# Substitutions in a minibinder against RsfS

The target was the ribosomal silencing factor RsfS from Bacillota.

Target sequence: MDTKEQAHLIAKALSSKKGLDVEVIKISDVSVLADYIVIATGTSSTHVKALADEVEYQLDEAGFSVSHVEGHRGNGWILLDYIDIIVHVFDDKSREYYNLERLWEDGTVVKFDDVD

Starting binder: SALREYYIRLFDILYMTARILIRRLKLLIRTKPNHPNYDKMKEYLKIAEKLAKKITKTIDKLKKGQIKDDDIPKIYNDVSNKLDDVLKFARDNR

Folding the sequences together gives this model.
Amino acid sequence: MDTKEQAHLIAKALSSKKGLDVEVIKISDVSVLADYIVIATGTSSTHVKALADEVEYQLDEAGFSVSHVEGHRGNGWILLDYIDIIVHVFDDKSREYYNLERLWEDGTVVKFDDVD
Amino acid sequence: SALREYYIRLFDILYMTARILIRRLKLLIRTKPNHPNYDKMKEYLKIAEKLAKKITKTIDKLKKGQIKDDDIPKIYNDVSNKLDDVLKFARDNR
């Protein structure tokens, strides 16, 4: 499973648990940090946790272990580091506050037919 | 000020990048003890840890209004550029 297929699986996992505004951004041409950033919004801190847990569960089932999981300043932001993919799950306030889409505006938005 | 709040946000994001980098360097050091750049991996880990501390101190100072507005972008760019150098090293030596 290549990195784009892994990003697709992550986006599907987020969508399957009702993650909002799921966005996939290819950054490999503009940063050495990762190849993809995946962003989603949960409606509460409990939902944010559930979204992150679902990503971990589905990727573990596919044979891909997360390298590091980190919560940042309260319960409104969880980061999952898959080395070549960084997953950010935010609550609504944190999504608007950090505005990672603007930070990575020079990346390429990736669309998948089965992810909204 | 609006400038300070904007950069507090950017420094928070930069801190998360520094944390990723620290974890990746620790992994390289743990898994590649015979790498020809092993000692440099340890040097860069110390640099990344110092940068992470500098970021948290800078955020604290920004919240207290203790940094001149003209200095804020300069500090951000300096720390960001140093983190990019360490990220590039870590990627080149994986």
């Amino acid at each position: 499973m290549d990195t784009k297929e892994q990003a697709h699986l992550i986006a599907k996992a987020l969508s399957s648990k009702k993650g909002l505004d799921v966005e996939v951004i290819k950054i490999s041409d503009v940063s050495v940090l990762a190849d993809y950033i995946v962003i989603a919004t949960g409606t509460s801190s409990t939902h944010v946790k559930a979204l992150a847990d679902e990503v971990e569960y589905q990727l573990d089932e596919a044979g891909f272990s997360v390298s590091h999981v980190e919560g940042h300043r309260g319960n409104g932001w969880i980061l999952l580091d898959y080395i070549d993919i960084i997953v950010h799950v935010f609550d609504d306030k944190s999504r608007e506050y950090y505005n990672l889409e603007r930070l990575w505006e020079d990346g390429t938005v990736v669309k998948f037919d089965d992810v909204d | 000020s609006a400038l300070r709040e904007y950069y507090i946000r950017l420094f928070d994001i930069l801190y998360m990048t520094a944390r990723i980098l620290i974890r990746r360097l620790k992994l390289l050091i743990r898994t590649k003890p015979n790498h020809p750049n092993y000692d440099k991996m340890k040097e860069y880990l110390k640099i990344a840890e110092k940068l992470a501390k500098k970021i948290t101190k800078t955020i604290d100072k920004l919240k207290k209004g203790q940094i001149k507005d003209d200095d804020i972008p300069k500090i951000y760019n300096d720390v960001s550029n140093k983190l990019d150098d360490v990220l590039k090293f870590a990627r080149d030596n994986r």

All structures and binding outcomes here were computed, with no laboratory measurements behind them.

## Step 1: I8K

When we introduced I8K, what we saw was steady predicted binding. Ile8, in the binder's first helix, only grazed target Tyr97, and lysine did the same, suggesting that little depended on this side chain. The starting design remained the current lead.

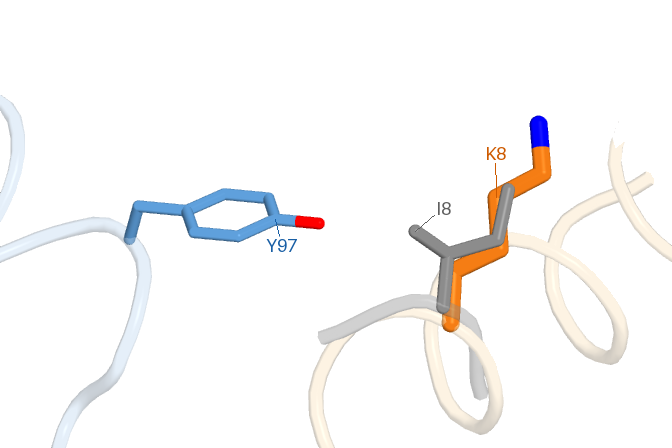
I8K beside target Tyr97, with the old side chain in gray, the new one in orange and the target in blue. These views use one predicted model apiece and draw its polar contacts as dashes; only those that persist from model to model count as bonds in the text.

## Step 2: R24I

With R24I, the binder was predicted to bind far less tightly. Arg24, in helix 1, had formed a salt bridge with target Asp81, hydrogen-bonded to the target backbone at Leu33 and Ile83, and rested against Ile83. An isoleucine side chain can make none of those polar bonds, which probably explained why the variant could not be placed reliably on the target. Arg24 stayed.

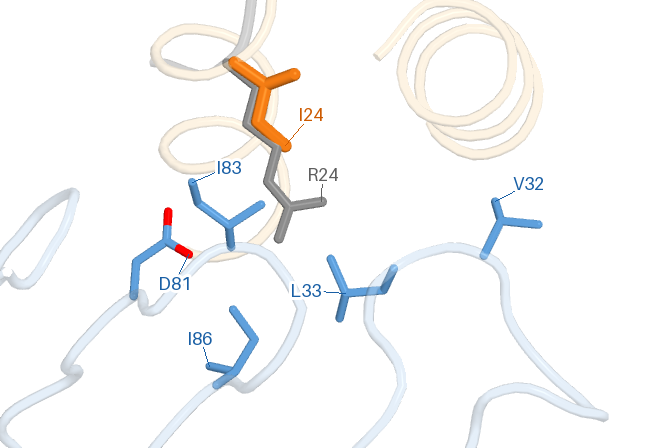
R24I with target Leu33, Asp81 and Ile83.

## Step 3: I13Y

When I13Y was applied, modelled binding persisted essentially unchanged. Ile13, in helix 1, had nestled against target Tyr98, Leu100 and Leu103. Tyrosine kept both leucines, reached target Trp104 and His88, and hydrogen-bonded to the latter, but neither it nor binder Asp12 packed against Tyr98. Gains and losses may have cancelled, and Ile13 was retained.

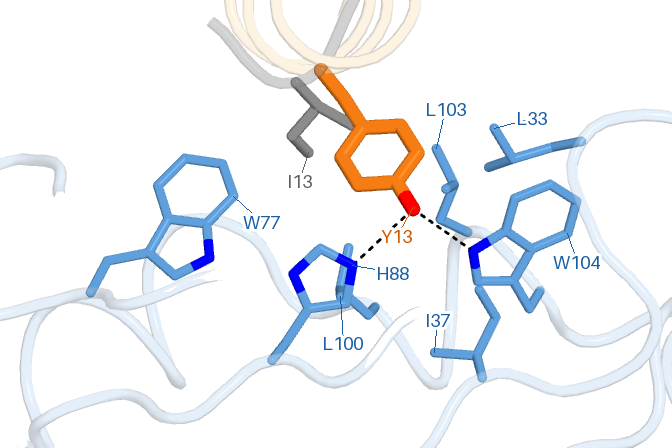
I13Y among target His88, Leu100, Leu103 and Trp104.

## Step 4: R9F

R9F, within the binder's first helix, strongly disfavored predicted binding. Arg9 had lain against target Tyr97 and Tyr98 and donated a hydrogen bond to the Tyr97 backbone. The phenylalanine variant gave no trustworthy bound arrangement, so its contacts could not be read. Perhaps a rigid ring fitted poorly where a flexible chain had lain. The substitution was dropped.

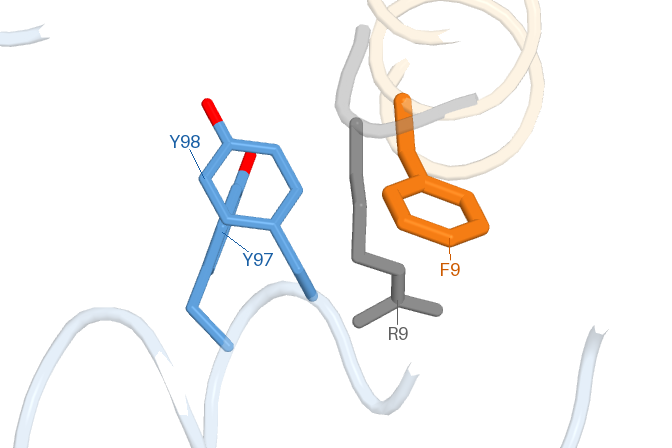
R9F beside target Tyr97 and Tyr98.

## Step 5: L87F

With L87F installed, the design was computed to be an equivalent binder. Leucine and phenylalanine at this helix 3 position both leaned on target Leu33, so there seemed to be room for a larger hydrophobic group. A hydrogen bond also appeared between binder Asp12 and target His72, without a net benefit. Leu87 was kept.

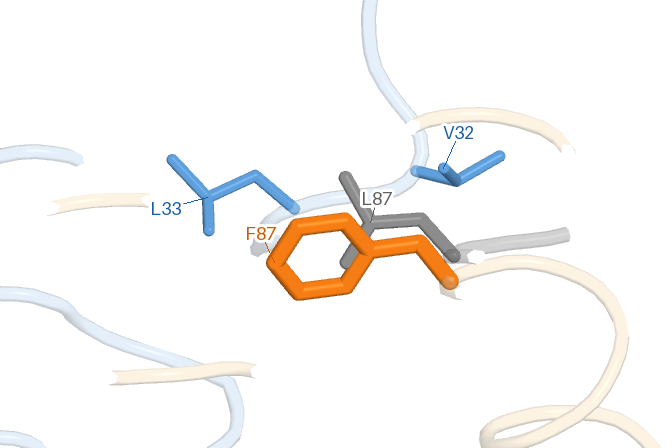
L87F beside target Val32 and Leu33.

## Step 6: R24E

Predicted engagement of the target by the R24E variant waned sharply. No dependable complex emerged once Arg24's salt bridge and backbone hydrogen bonds were removed. Glutamate would bring a negative charge toward target Asp81 and could not donate to backbone carbonyls, a likely double mismatch. The starting design was still the current lead.

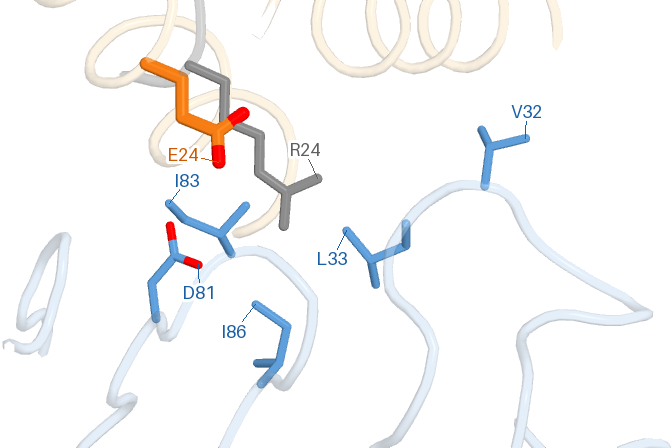
R24E with target Leu33, Asp81 and Ile83.

## Step 7: R9M

When we introduced R9M, the prediction was tighter binding. Methionine gave up arginine's hydrogen bond to the backbone of target Tyr97 but still lay against Tyr97 and Tyr98. Taken with R9F, this suggested that the two rings suited a flexible, unbranched chain, and that an uncharged one cost less to bury. The R9M variant became the current lead.

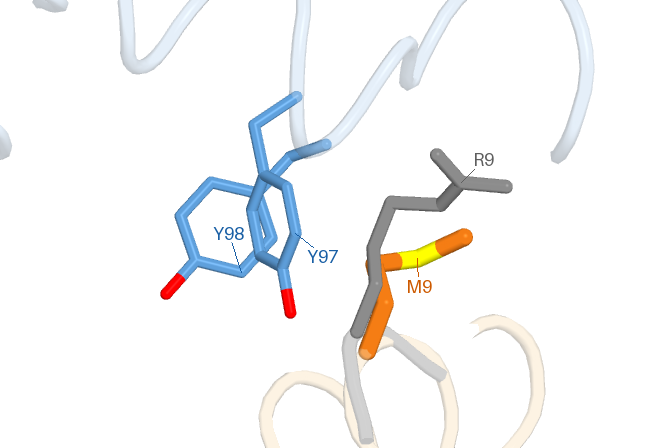
R9M beside target Tyr97 and Tyr98.

## Step 8: R19M

With R19M, the modelled binder appeared to hold the target less tightly. Arg19, in helix 1, had both packed against target Glu70 and formed a salt bridge with it, whereas methionine hardly reached it. The exchange that helped beside two tyrosines probably hurt here because the partner was an acid. Arg19 stayed.

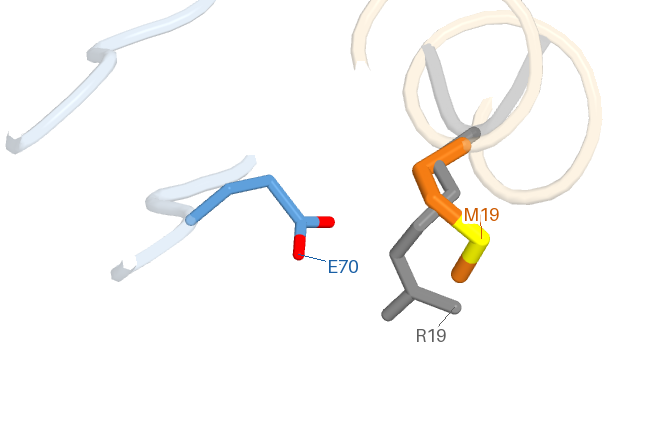
R19M beside target Glu70.

## Step 9: L27M

When L27M was applied, binding was expected to hold level. Leu27, in helix 1, had only brushed target Ser67, and methionine added an equally faint touch on target Ile83. The position seemed too peripheral for this to matter, and the current lead stood.

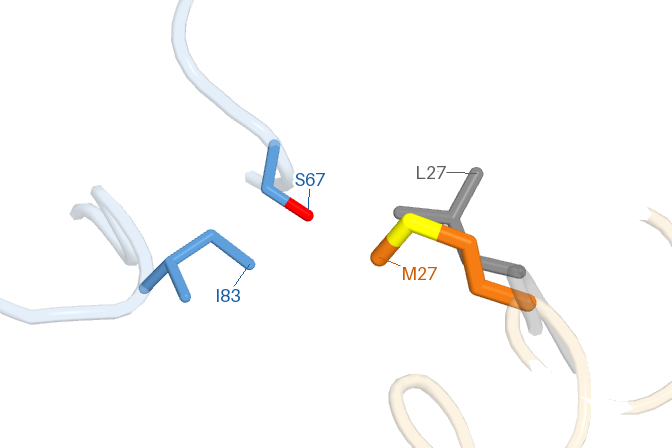
L27M near target Ser67 and Ile83.

## Step 10: L27E

L27E had a neutral influence on predicted binding. Glutamate lost leucine's light touch on target Ser67 and found no lasting partner, while binder Arg19 stopped packing against target Glu70. Tolerance of both methionine and an acid suggested that position 27 contributed little. Leucine was retained.

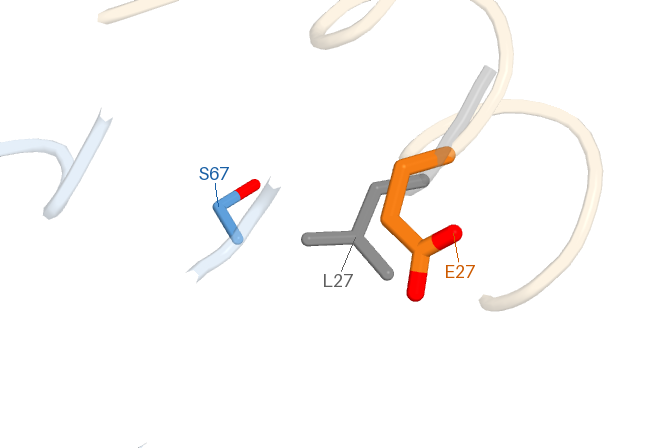
L27E near target Ser67.

## Step 11: R23H

With R23H installed, the design was predicted to be a far superior binder. At this helix 1 position, histidine sat against target His68 just as arginine had, and binder Arg91, in helix 3, gained a salt bridge with target Asp84. A compact polar ring may have matched His68 better, though the local contacts did not explain so large a gain. R23H joined R9M in the current lead.

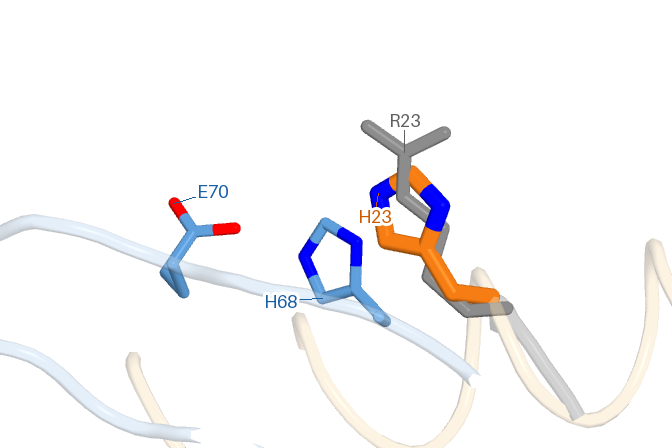
R23H beside target His68 and Glu70.

## Step 12: R19Y

Computed engagement of the target by the R19Y variant weakened. Tyrosine preserved the packing against target Glu70 but not the salt bridge, and binder Ile20 lost contact with target Ile86. As with methionine, the missing positive charge was the likeliest cause. Arg19 was again kept.

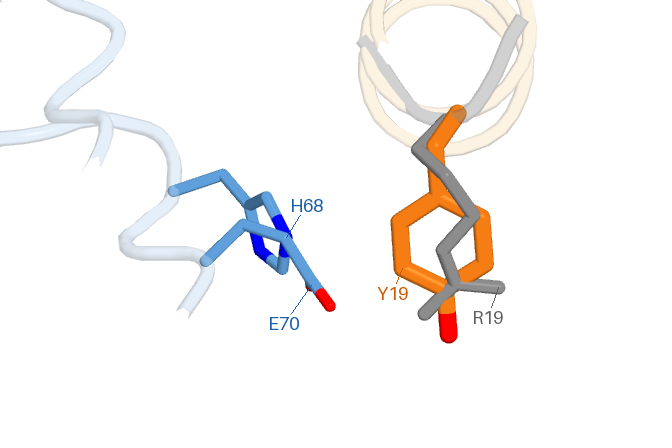
R19Y beside target His68 and Glu70.

## Step 13: R91K

When we introduced R91K, predicted binding held steady. Arg91 had formed salt bridges with target Asp35 and Asp84, while lysine merely skimmed target Val32. Those bridges apparently added little, as often happens when water competes for charged groups, which also cast doubt on the Asp84 bridge as the source of the gain in step 11. The current lead kept Arg91.

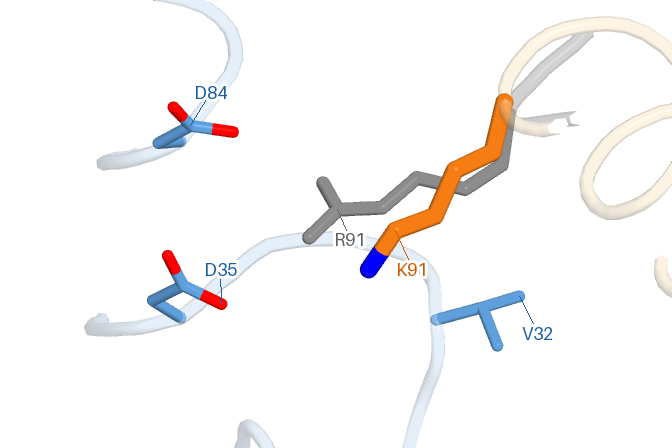
R91K with target Val32, Asp35 and Asp84.

## Step 14: D12I

With D12I, the binder was predicted to bind about as tightly. Asp12, in helix 1, had packed against target Tyr98 and hydrogen-bonded to it. Isoleucine kept only the packing, and binder Ile20 slipped away from target Ile86. The hydrogen bond seemed dispensable, or was offset by hydrophobic contact. The substitution was not carried forward.

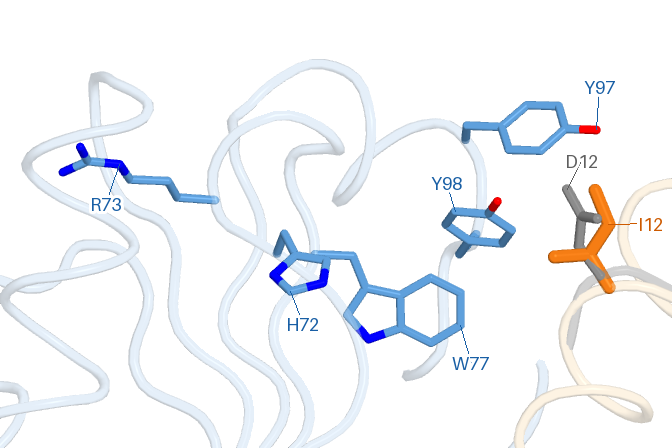
D12I among target His72, Trp77, Tyr97 and Tyr98.

## Step 15: I20V

When I20V was applied, the computed hold on the target stayed much the same. Ile20, in helix 1, had touched target Leu79 and Ile86, and the shorter valine reached only Leu79. Binder Lys88 meanwhile settled against target Val32. Either that compensated or the Ile86 contact mattered little. Ile20 remained.

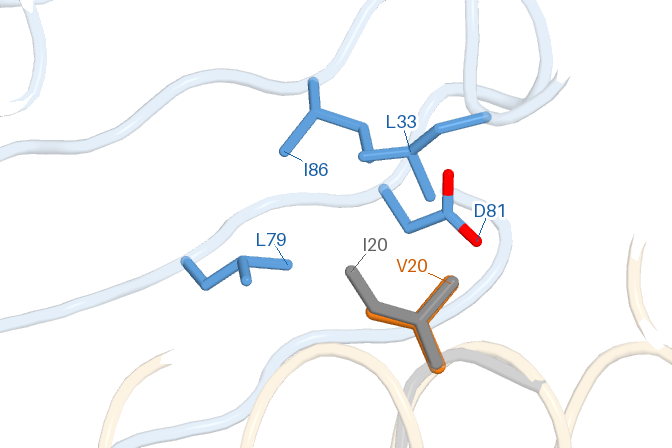
I20V among target Leu33, Leu79, Asp81 and Ile86.

## Step 16: L87K

L87K, within the binder's third helix, neither favored nor disfavored predicted binding. In the current lead, Leu87 rested on target Val32 and Leu33. Lysine kept both contacts, presumably through the hydrocarbon part of its long chain, and binder Thr17 also met Leu33. The current lead did not change.

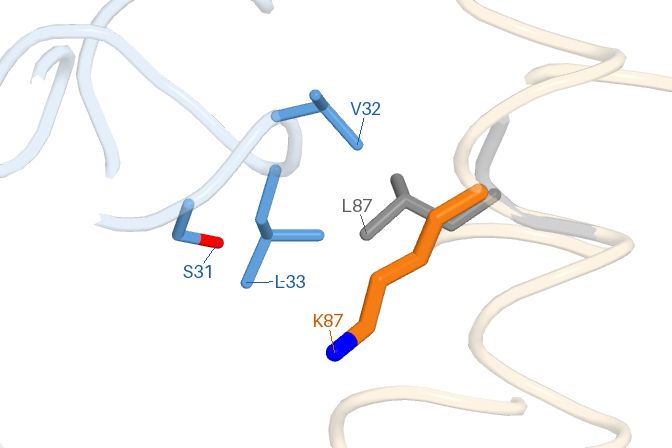
L87K beside target Ser31, Val32 and Leu33.

## Step 17: R24H

With R24H installed, the design was modelled as an inferior binder. Histidine packed against target Asp81 and Ile83 and hydrogen-bonded to Asp81, but it lacked arginine's salt bridge and its bonds to the target backbone at Leu33 and Ile83. A shorter, mostly neutral donor seemed to do only part of the job. Arg24 stayed.

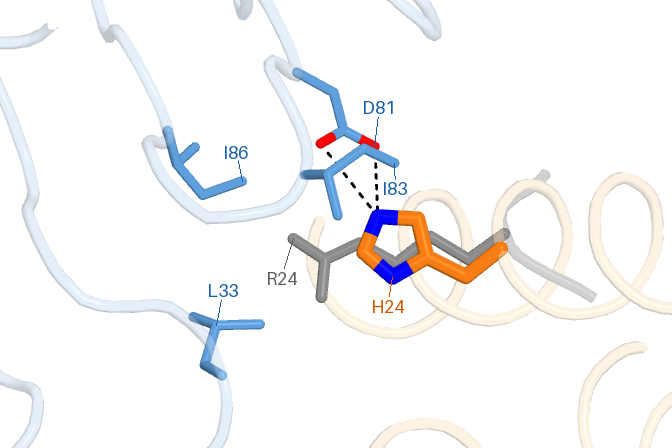
R24H with target Leu33, Asp81, Ile83 and Ile86.

## Step 18: H23L

Predicted engagement of the target by the H23L variant fell steeply. Leucine still lay against target His68, and binder Arg91 gained a hydrogen bond to the backbone of target Val32, so the contacts did not account for the loss. Since histidine outperformed both arginine and leucine, its flat, polar ring may have been what mattered. His23 was retained.

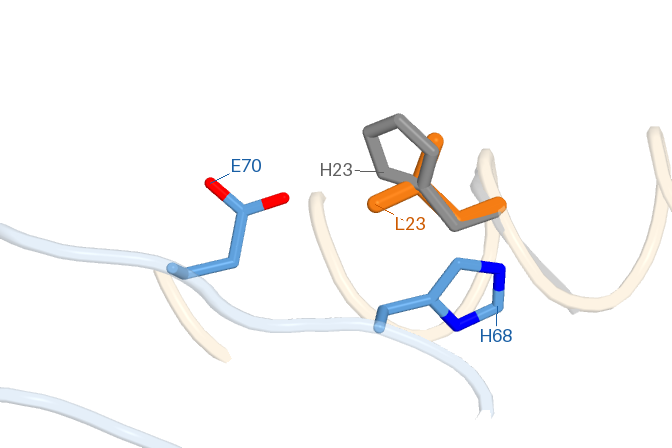
H23L beside target His68 and Glu70.

## Step 19: L87V

When we introduced L87V, what we saw was looser predicted binding. Valine touched target Val32 and Leu33 as leucine had, and binder Arg91 gained a hydrogen bond to the Val32 backbone, leaving no obvious cause among the contacts. Because phenylalanine and lysine had been tolerated, valine's short reach or lower helix propensity may have been responsible. Leu87 stayed.

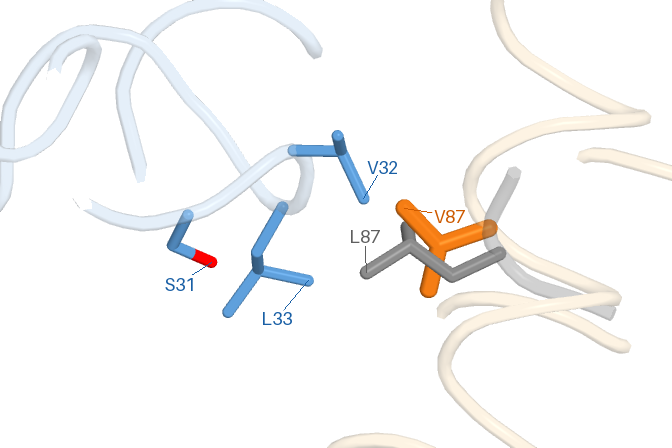
L87V beside target Ser31, Val32 and Leu33.

## What RsfS asks of a binder

The best design overall carried R9M and R23H, and was predicted to bind far better than the start, with a confidently modelled interface.

Final binder: SALREYYIMLFDILYMTARILIHRLKLLIRTKPNHPNYDKMKEYLKIAEKLAKKITKTIDKLKKGQIKDDDIPKIYNDVSNKLDDVLKFARDNR

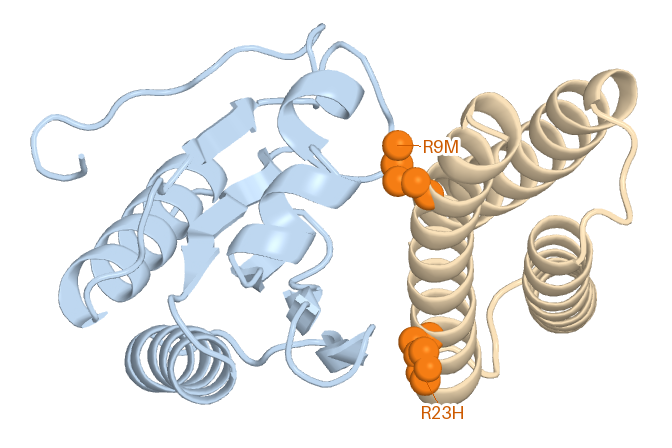
The final complex, with the target in pale blue, the binder in pale orange and the R9M and R23H side chains as orange spheres.

The predictions favored an interface carried mainly by the binder's first helix. They preferred a flexible, nonpolar methionine at position 9 against target Tyr97 and Tyr98, and histidine at 23 against target His68. They also favored arginine at 19, paired with target Glu70, and at 24, where it reached both target Asp81 and the nearby loop backbone.

Between these positions, binder Ile13, Met16 and Ile20 covered a largely hydrophobic target surface that included Trp77, Leu79, Leu100 and Leu103. Tyrosine at 13 and valine at 20 were tolerated, and Met16 was never varied. In helix 3, position 87 did best with side chains longer than valine, facing target Val32 and Leu33. Binder positions 8, 12, 27 and 91 were indifferent to the substitutions tried.

The predictions argued most strongly against phenylalanine at binder position 9, leucine at 23, and isoleucine or glutamate at 24. They also disfavored histidine at 24, methionine or tyrosine at 19, and valine at 87.